# Fitting a nanobody to a hydrophobic helical surface

How does a binder grip a surface made largely of methionines and other nonpolar side chains, with a few charges among them? That was the problem posed by a mostly helical site on a DUF2294 domain-containing protein from Eubacteriales. All the structures and outcomes here were computed, and none was tested by experiment.

The target sequence: MQIGEFKQEIIRVNNKVNIEVFGQGLKSQRVEIFQDKILIIAHNNRVKMLSMVERTDNITSKIMDIALIMEFKDRFITAMEEHLGIKVLTHLKDYDPKSEISASVSILEKPVEELLPTIIVKK

The starting nanobody: QVQLVESGGGLVQAGGSLRLSCAASRRPGILIYDAWFRQAPGKEREFVAKIMPIVGLITYGDSVKGRFTISRDNAEYLVYLQMDSLKPEDTAVYYCAALILYIAGGEISPNEYWGQGTQVTVSS

Structure prediction before any mutation:
């Protein structure tokens, strides 16, 4: 698999997980690969219900954001293994509601260049 | 359906102690918080204690701080309120509450559940 194809598969997986957790697709994504690390910067529209909770109970809204990020991390790690056969050691993720920007770093077992020859896409 | 049931209420002398329990029938979804509230006759419902387990945050109402302790038994879906140094002013119906976040089919749904309450009476 070429690096460009691999980036497209990551975008597809990340978008699928975002739909499962937040009920919506990402507005944009940028994937950068640095050896054994995958960086994703994306625009995720703020879920309306969470904005409404924030106005009435700011702390509870922040805890809900943490809960959603934890759920996303688990599903992303599972989806990367199921769809690409790639073990993700950890997925570090954060979301800024004001800018609607999400960011993540996935740590892999090996550099992506060493993984590319062995990747089998499950469709 | 989540059902919350309080127990452990009763009559106690001032300066005494009492432990309330709240049992949940199930805990589907993601628990955001468990909490205790109380309501004395003719008064508004008052916040007593809250535990937010994801970050380990515990908060207390000013009138009970230092005397009451909230805790959880994760395995049994139990929440406790240990009430020490009780005062006649603590006389109220005590309610447990929970906020649970559901994620299903791309829908995010926060649901708040309340128990029916347990009476605590502190005699002077």
């Amino acid at each position: 698999m070429q690096i460009g194809e691999f980036k497209q598969e990551i975008i597809r997986v990340n978008n699928k997980v975002n739909i499962e957790v937040f009920g919506q697709g990402l507005k944009s994504q940028r994937v950068e690969i640095f050896q054994d690390k995958i960086l994703i910067i994306a625009h995720n529209n703020r879920v309306k219900m969470l904005s409404m909770v924030e106005r009435t109970d700011n702390i509870t809204s922040k805890i809900m954001d943490i809960a959603l990020i934890m759920e996303f991390k688990d599903r992303f790690i599972t989806a990367m293994e199921e769809h690409l056969g790639i073990k993700v050691l950890t997925h570090l993720k954060d979301y800024d509601p004001k800018s609607e920007i999400s960011a993540s770093v996935s740590i892999l077992e090996k550099p992506v260049e060493e993984l590319l020859p062995t990747i089998i896409v499950k469709k | 359906q989540v059902q919350l049931v309080e127990s452990g209420g009763g009559l106690v002398q001032a300066g005494g102690s009492l432990r309330l329990s709240c049992a949940a029938s199930r805990r589907p979804g993601i628990l955001i918080y468990d909490a205790w509230f109380r309501q004395a006759p003719g008064k508004e419902r008052e916040f007593v204690a809250k535990i937010m387990p994801i970050v380990g945050l515990i908060t207390y109402g000013d009138s009970v701080k230092g005397r009451f302790t909230i805790s959880r038994d994760n395995a049994e879906y139990l929440v406790y309120l240990q009430m020490d140094s009780l005062k006649p002013e603590d006389t109220a119906v005590y309610y447990c509450a929970a906020l649970i976040l559901y994620i299903a089919g791309g829908e995010i749904s926060p649901n708040e559940y309340w128990g029916q309450g347990t009476q605590v009476t502190v005699s002077s």

Numbering runs sequentially along each chain, without an antibody scheme. At the start, the binder's CDR1 and CDR2 loops lay against the target's helix from Ile59 to Ala67. CDR3 covered the target's Met64 and Leu68 and reached over to Phe22, Val47 and Met49. Every substitution was made in the binder, on the best design so far, and judged against that design.

## Glutamine in place of Ile54

The variant with glutamine in place of Ile54 lost a great deal of predicted affinity. This CDR2 isoleucine had rested on the target's Ile63, Ile66 and Ala67, and with glutamine the complex could not be modelled reliably. A polar amide probably suited that nonpolar patch poorly.

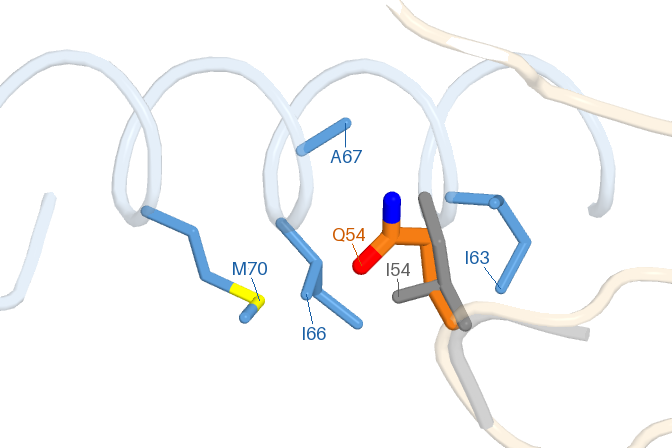
Glutamine (orange) in place of Ile54 (gray), with the target's Ile63, Ile66, Ala67 and Met70 in blue. Each close-up shows one of several predicted models, with close polar atoms joined by dashes; the text counts only contacts that most of the models share.

## Proline in place of Ile108

With proline in place of Ile108, predicted binding improved. In CDR3, proline kept the target's Phe22, Val47 and Leu68 but let go of Met49, and contacts elsewhere with Ile59 and Met64 lapsed. The binder's neighbouring Glu107, however, now met the target's Val47 and hydrogen-bonded to the Met49 backbone, so the rigid ring may have favorably shaped the loop. Proline was carried forward.

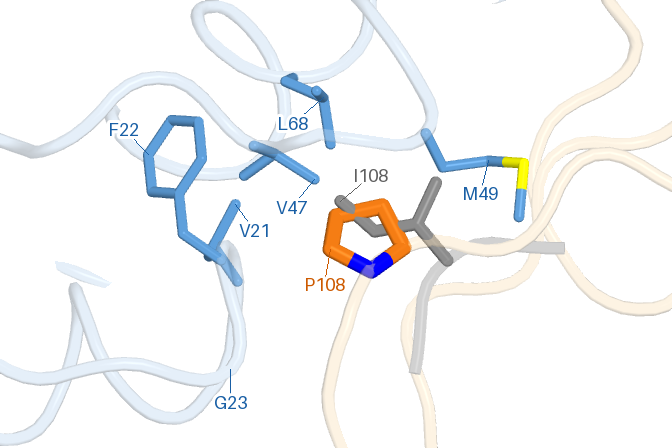
Proline in place of Ile108, with the target's Phe22, Val47, Met49 and Leu68.

## Serine in place of Met52

After serine took the place of Met52, the binder showed a large loss in predicted affinity. The CDR2 methionine had covered the target's Thr60 and Ile63, and serine gave no dependable model of the complex. It was probably too short and polar for the job.

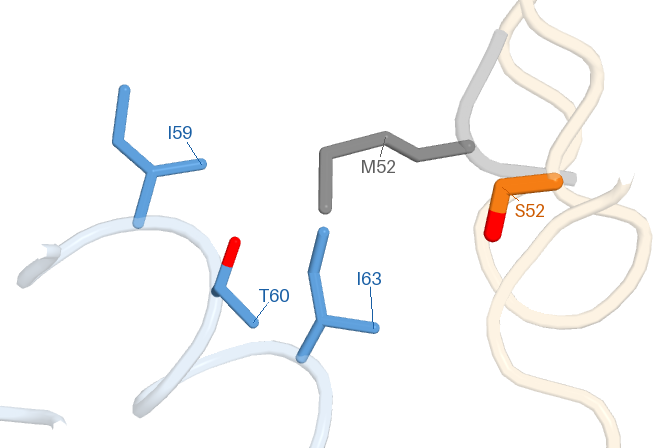
Serine in place of Met52, with the target's Ile59, Thr60 and Ile63.

## Tryptophan in place of Tyr33

Carrying tryptophan in place of Tyr33, the binder was about unchanged in predicted binding. Either CDR1 ring only grazed the target's Thr60, so the extra bulk apparently went unused, although the binder's Met52 regained the target's Ile59. Tyrosine stayed.

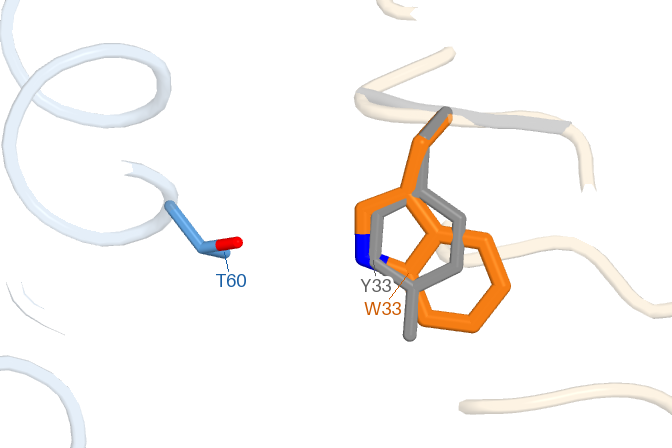
Tryptophan in place of Tyr33, with the target's Thr60.

## Phenylalanine in place of Ile54

Phenylalanine in place of Ile54 made a worse binder in the prediction. The ring kept the target's Ala67 and reached Ile66 and Met70, but gave up Ile63. Being hydrophobic seemed insufficient here: a broad, flat ring may have fitted the helix less well than an aliphatic chain.

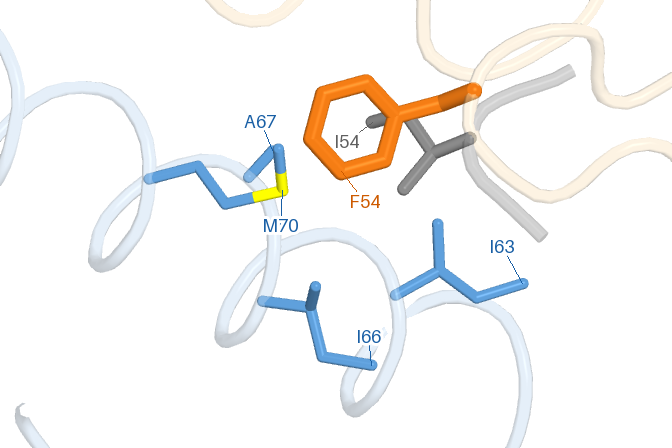
Phenylalanine in place of Ile54, with the target's Ile63, Ile66, Ala67 and Met70.

## Leucine in place of Ile103

The variant with leucine in place of Ile103 roughly kept its predicted affinity. The CDR3 isoleucine had touched the target's Val21, Leu68 and Glu71, whereas leucine held only Glu71. The lost packing apparently mattered little, but leucine was not adopted.

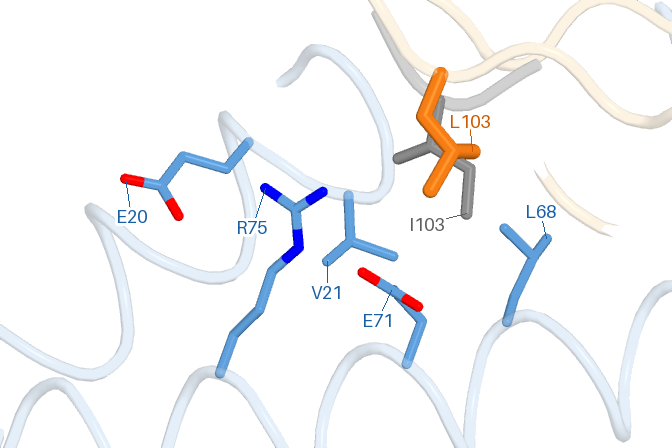
Leucine in place of Ile103, with the target's Val21, Leu68 and Glu71.

## Arginine in place of Pro108

With arginine in place of Pro108, predicted binding deteriorated sharply. Arginine hydrogen-bonded to the target's backbone at Ile19, Glu20 and Val21 and still lay on Phe22 and Val47, but it left Leu68. The binder's Glu107 also lost its hold, and its Ile54 shifted from the target's Ile63 to Met70. The new bonds probably could not repay those losses and the cost of bringing a charge against nonpolar residues.

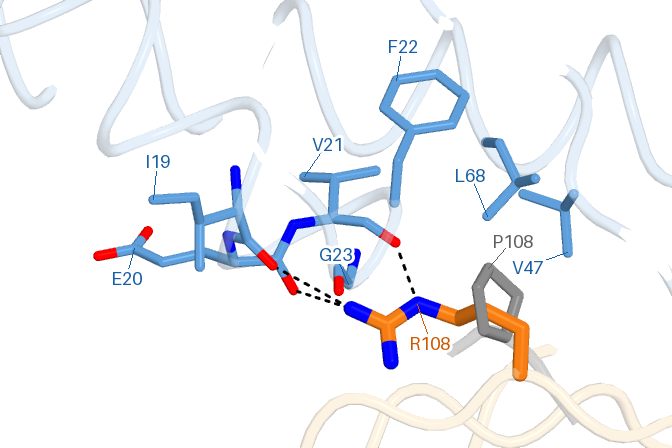
Arginine in place of Pro108, with the target's Ile19, Glu20, Val21, Phe22, Val47 and Leu68.

## Alanine in place of Ile30

After alanine took the place of Ile30, predicted affinity was on a par with the best design so far. This CDR1 position's contact with the target's Ala67 became faint, while the binder's Met52 recovered the target's Ile59. The isoleucine seemed dispensable, though it remained.

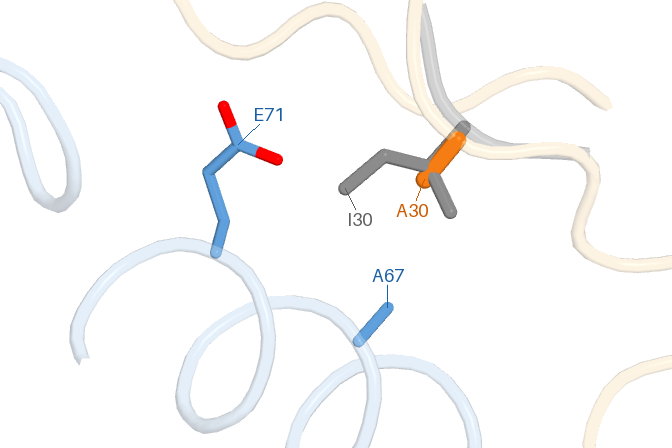
Alanine in place of Ile30, with the target's Ala67 and Glu71.

## Valine in place of Ile54

Carrying valine in place of Ile54, the binder was essentially unchanged in modelled binding. Valine held the target's Ile63 and Ala67 and added Ile66, while the binder's Ile32 slipped off Ile63. A smaller aliphatic group evidently sufficed, but it was not kept.

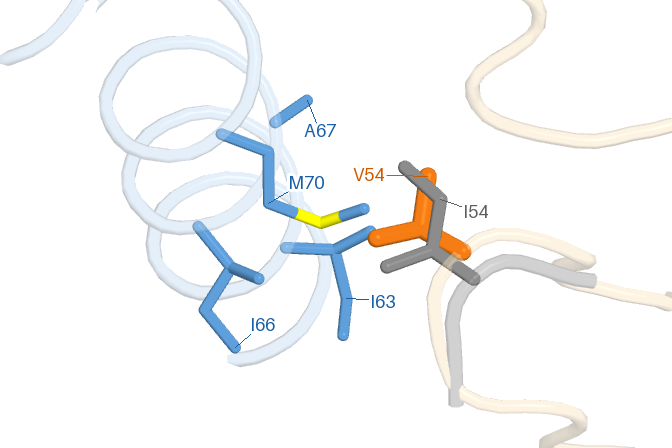
Valine in place of Ile54, with the target's Ile63, Ile66 and Ala67.

## Leucine in place of Ile54

Leucine in place of Ile54 brought no real change in predicted binding. It too preserved the target's Ile63 and Ala67 contacts, and it extended to Met70. The patch seemed to accept aliphatic chains with different branching, and isoleucine stayed.

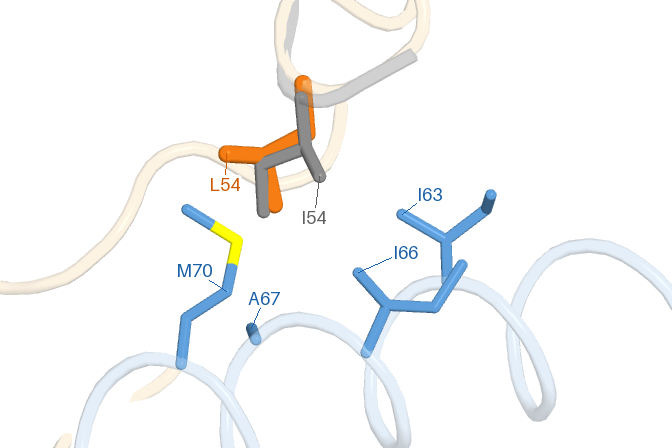
Leucine in place of Ile54, with the target's Ile63, Ala67 and Met70.

## Alanine in place of Pro110

The variant with alanine in place of Pro110 gained predicted affinity. The CDR3 proline had leaned on the target's Met49 and Met64. Alanine kept only Met49, while the binder's Leu99 returned to Met64. Removing the ring may have let the loop settle, though the contacts alone did not explain the gain. Alanine was carried forward.

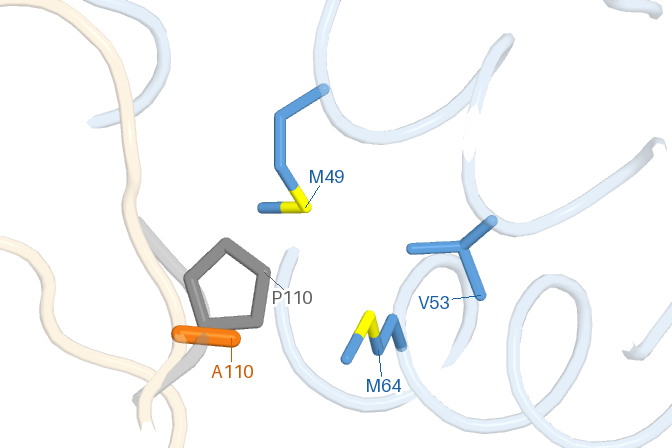
Alanine in place of Pro110, with the target's Met49, Val53 and Met64.

## Tyrosine in place of Met52

With tyrosine in place of Met52, computed binding improved. Tyrosine kept the target's Thr60 and Ile63, added Ile59 and hydrogen-bonded to Thr60, although the binder's Leu101 lost the target's Met64. Either the broad ring or its hydroxyl could have been responsible. Tyrosine joined the best design so far.

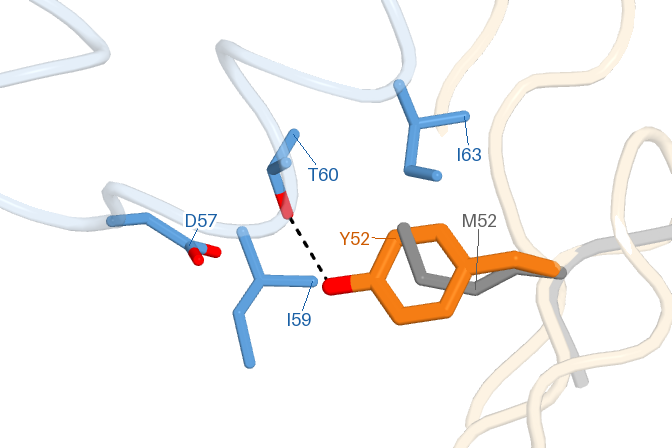
Tyrosine in place of Met52, with the target's Ile59, Thr60 and Ile63.

## Lysine in place of Ile103

After lysine took the place of Ile103, the binder showed a loss in predicted affinity. Lysine formed a salt bridge with the target's Glu71, but sat near the positive Arg75 and abandoned Val21 and Leu68. Leucine had shed that same packing harmlessly, which suggested that charge was the trouble. The binder's Glu107 also came off the target's Val47, which may have contributed.

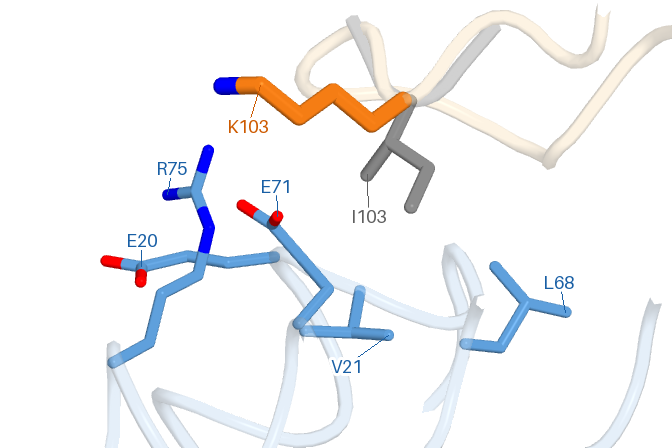
Lysine in place of Ile103, with the target's Val21, Leu68, Glu71 and Arg75.

## Phenylalanine in place of Tyr52

Carrying phenylalanine in place of Tyr52, the binder was about unchanged in predicted binding. The ring still covered the target's Ile59, Thr60 and Ile63 without the hydrogen bond. Tyrosine's advantage over methionine therefore probably came from aromatic packing. Tyrosine was retained.

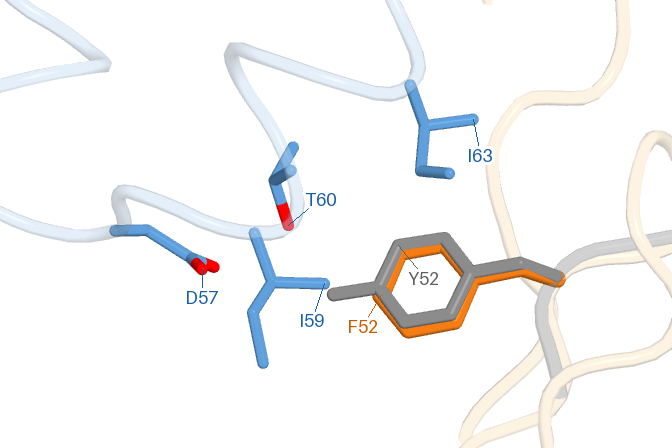
Phenylalanine in place of Tyr52, with the target's Ile59, Thr60 and Ile63.

## Histidine in place of Tyr33

Histidine in place of Tyr33 made no appreciable difference to predicted binding. Tyrosine by now rested on the target's Thr60, which histidine merely brushed. That contact seemed to be worth little, and the substitution was set aside.

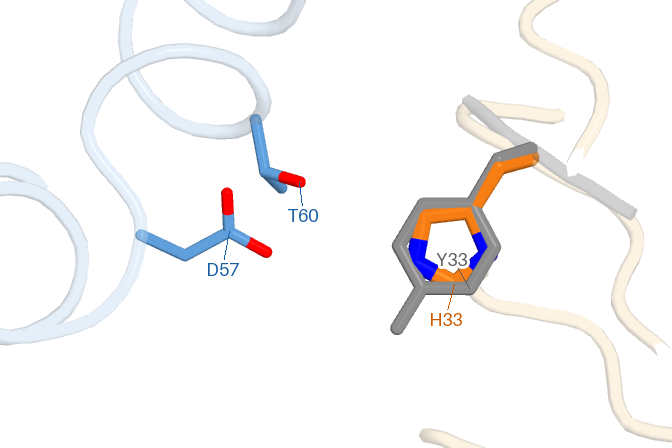
Histidine in place of Tyr33, with the target's Asp57 and Thr60.

## Arginine in place of Gly106

The variant with arginine in place of Gly106 kept much the same predicted affinity. The CDR3 glycine had skimmed the target's Phe22 and Gly23, and arginine added only a glancing touch on Val21. Its charge could presumably remain in water. Glycine stayed.

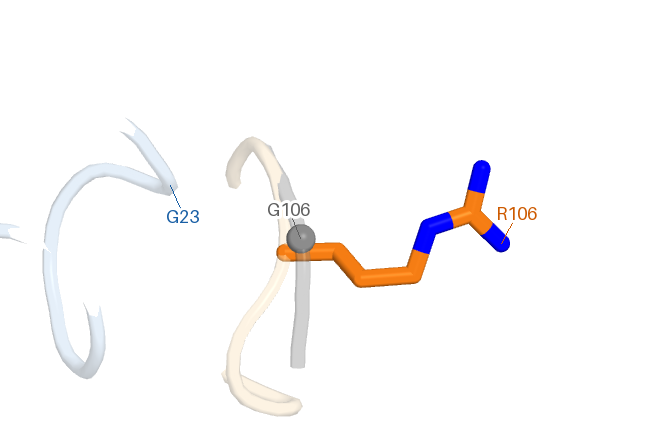
Arginine in place of Gly106, with the target's Gly23.

## Phenylalanine in place of Ser109

With phenylalanine in place of Ser109, modelled binding held about steady. Both residues made only slight contact from CDR3 to the target's Met49, so the added hydrophobic surface apparently found little to cover. Serine remained.

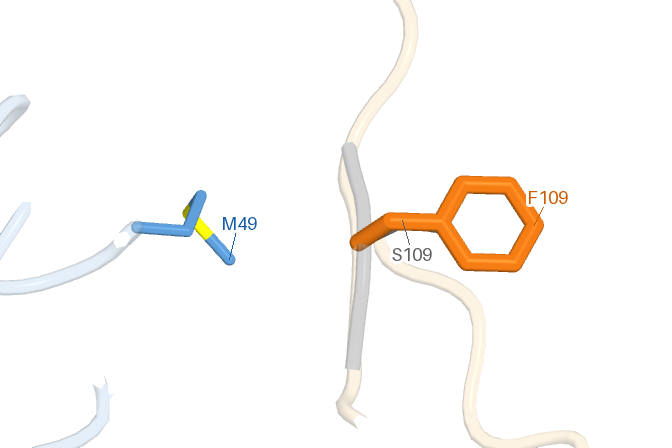
Phenylalanine in place of Ser109, with the target's Met49.

## Valine in place of Leu57

After valine took the place of Leu57, predicted affinity was about level with the best design so far. The CDR2 leucine had scarcely reached the target's Ile59, and valine made no lasting contact, so there was probably little to lose. Valine was not adopted.

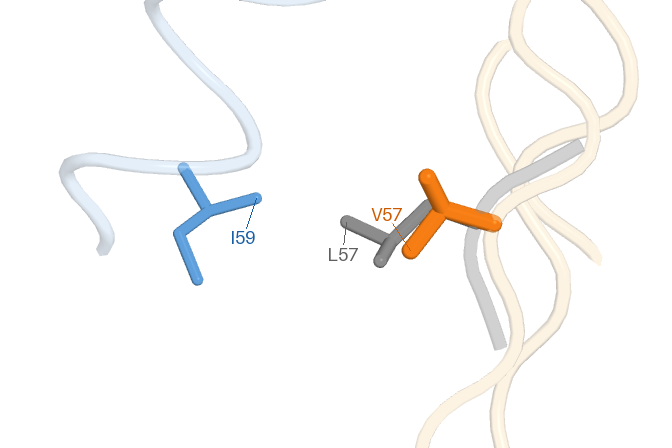
Valine in place of Leu57, with the target's Ile59.

## Tyrosine, proline and alanine together

The best design overall carried tyrosine in place of Met52, proline in place of Ile108 and alanine in place of Pro110. It was predicted to bind far better than the starting nanobody.

Its sequence: QVQLVESGGGLVQAGGSLRLSCAASRRPGILIYDAWFRQAPGKEREFVAKIYPIVGLITYGDSVKGRFTISRDNAEYLVYLQMDSLKPEDTAVYYCAALILYIAGGEPSANEYWGQGTQVTVSS

Its confidently modelled interface included a salt bridge from the binder's Lys50 to the target's Asp57, and the binder's Glu107 now hydrogen-bonded to the target's backbone at Lys48.

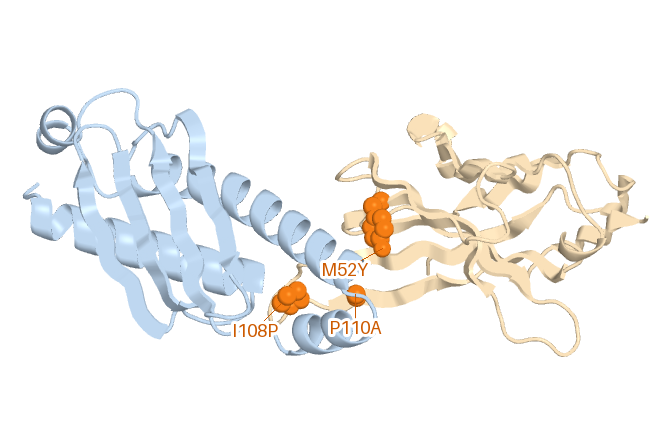
The whole final complex, with the target pale blue, the binder pale orange and the side chains that differ from the start as orange spheres.

So what did this target want? In CDR2, the predictions favored an aromatic ring at binder position 52, over the target's Ile59, Thr60 and Ile63, and an aliphatic chain at 54, against Ile63 and Ala67. In CDR3 they favored proline at 108, against the target's Phe22, Val47 and Leu68, alanine over proline at 110, and isoleucine or leucine at 103. Binder positions 30, 33, 57, 106 and 109 were indifferent to the substitutions tried.

The predictions argued against a small polar residue at 52, an amide or a bulky ring at 54, and positive charge at 103 or 108, even where it brought a salt bridge or hydrogen bonds. On this surface, they favored well-fitted nonpolar packing over added polar contacts.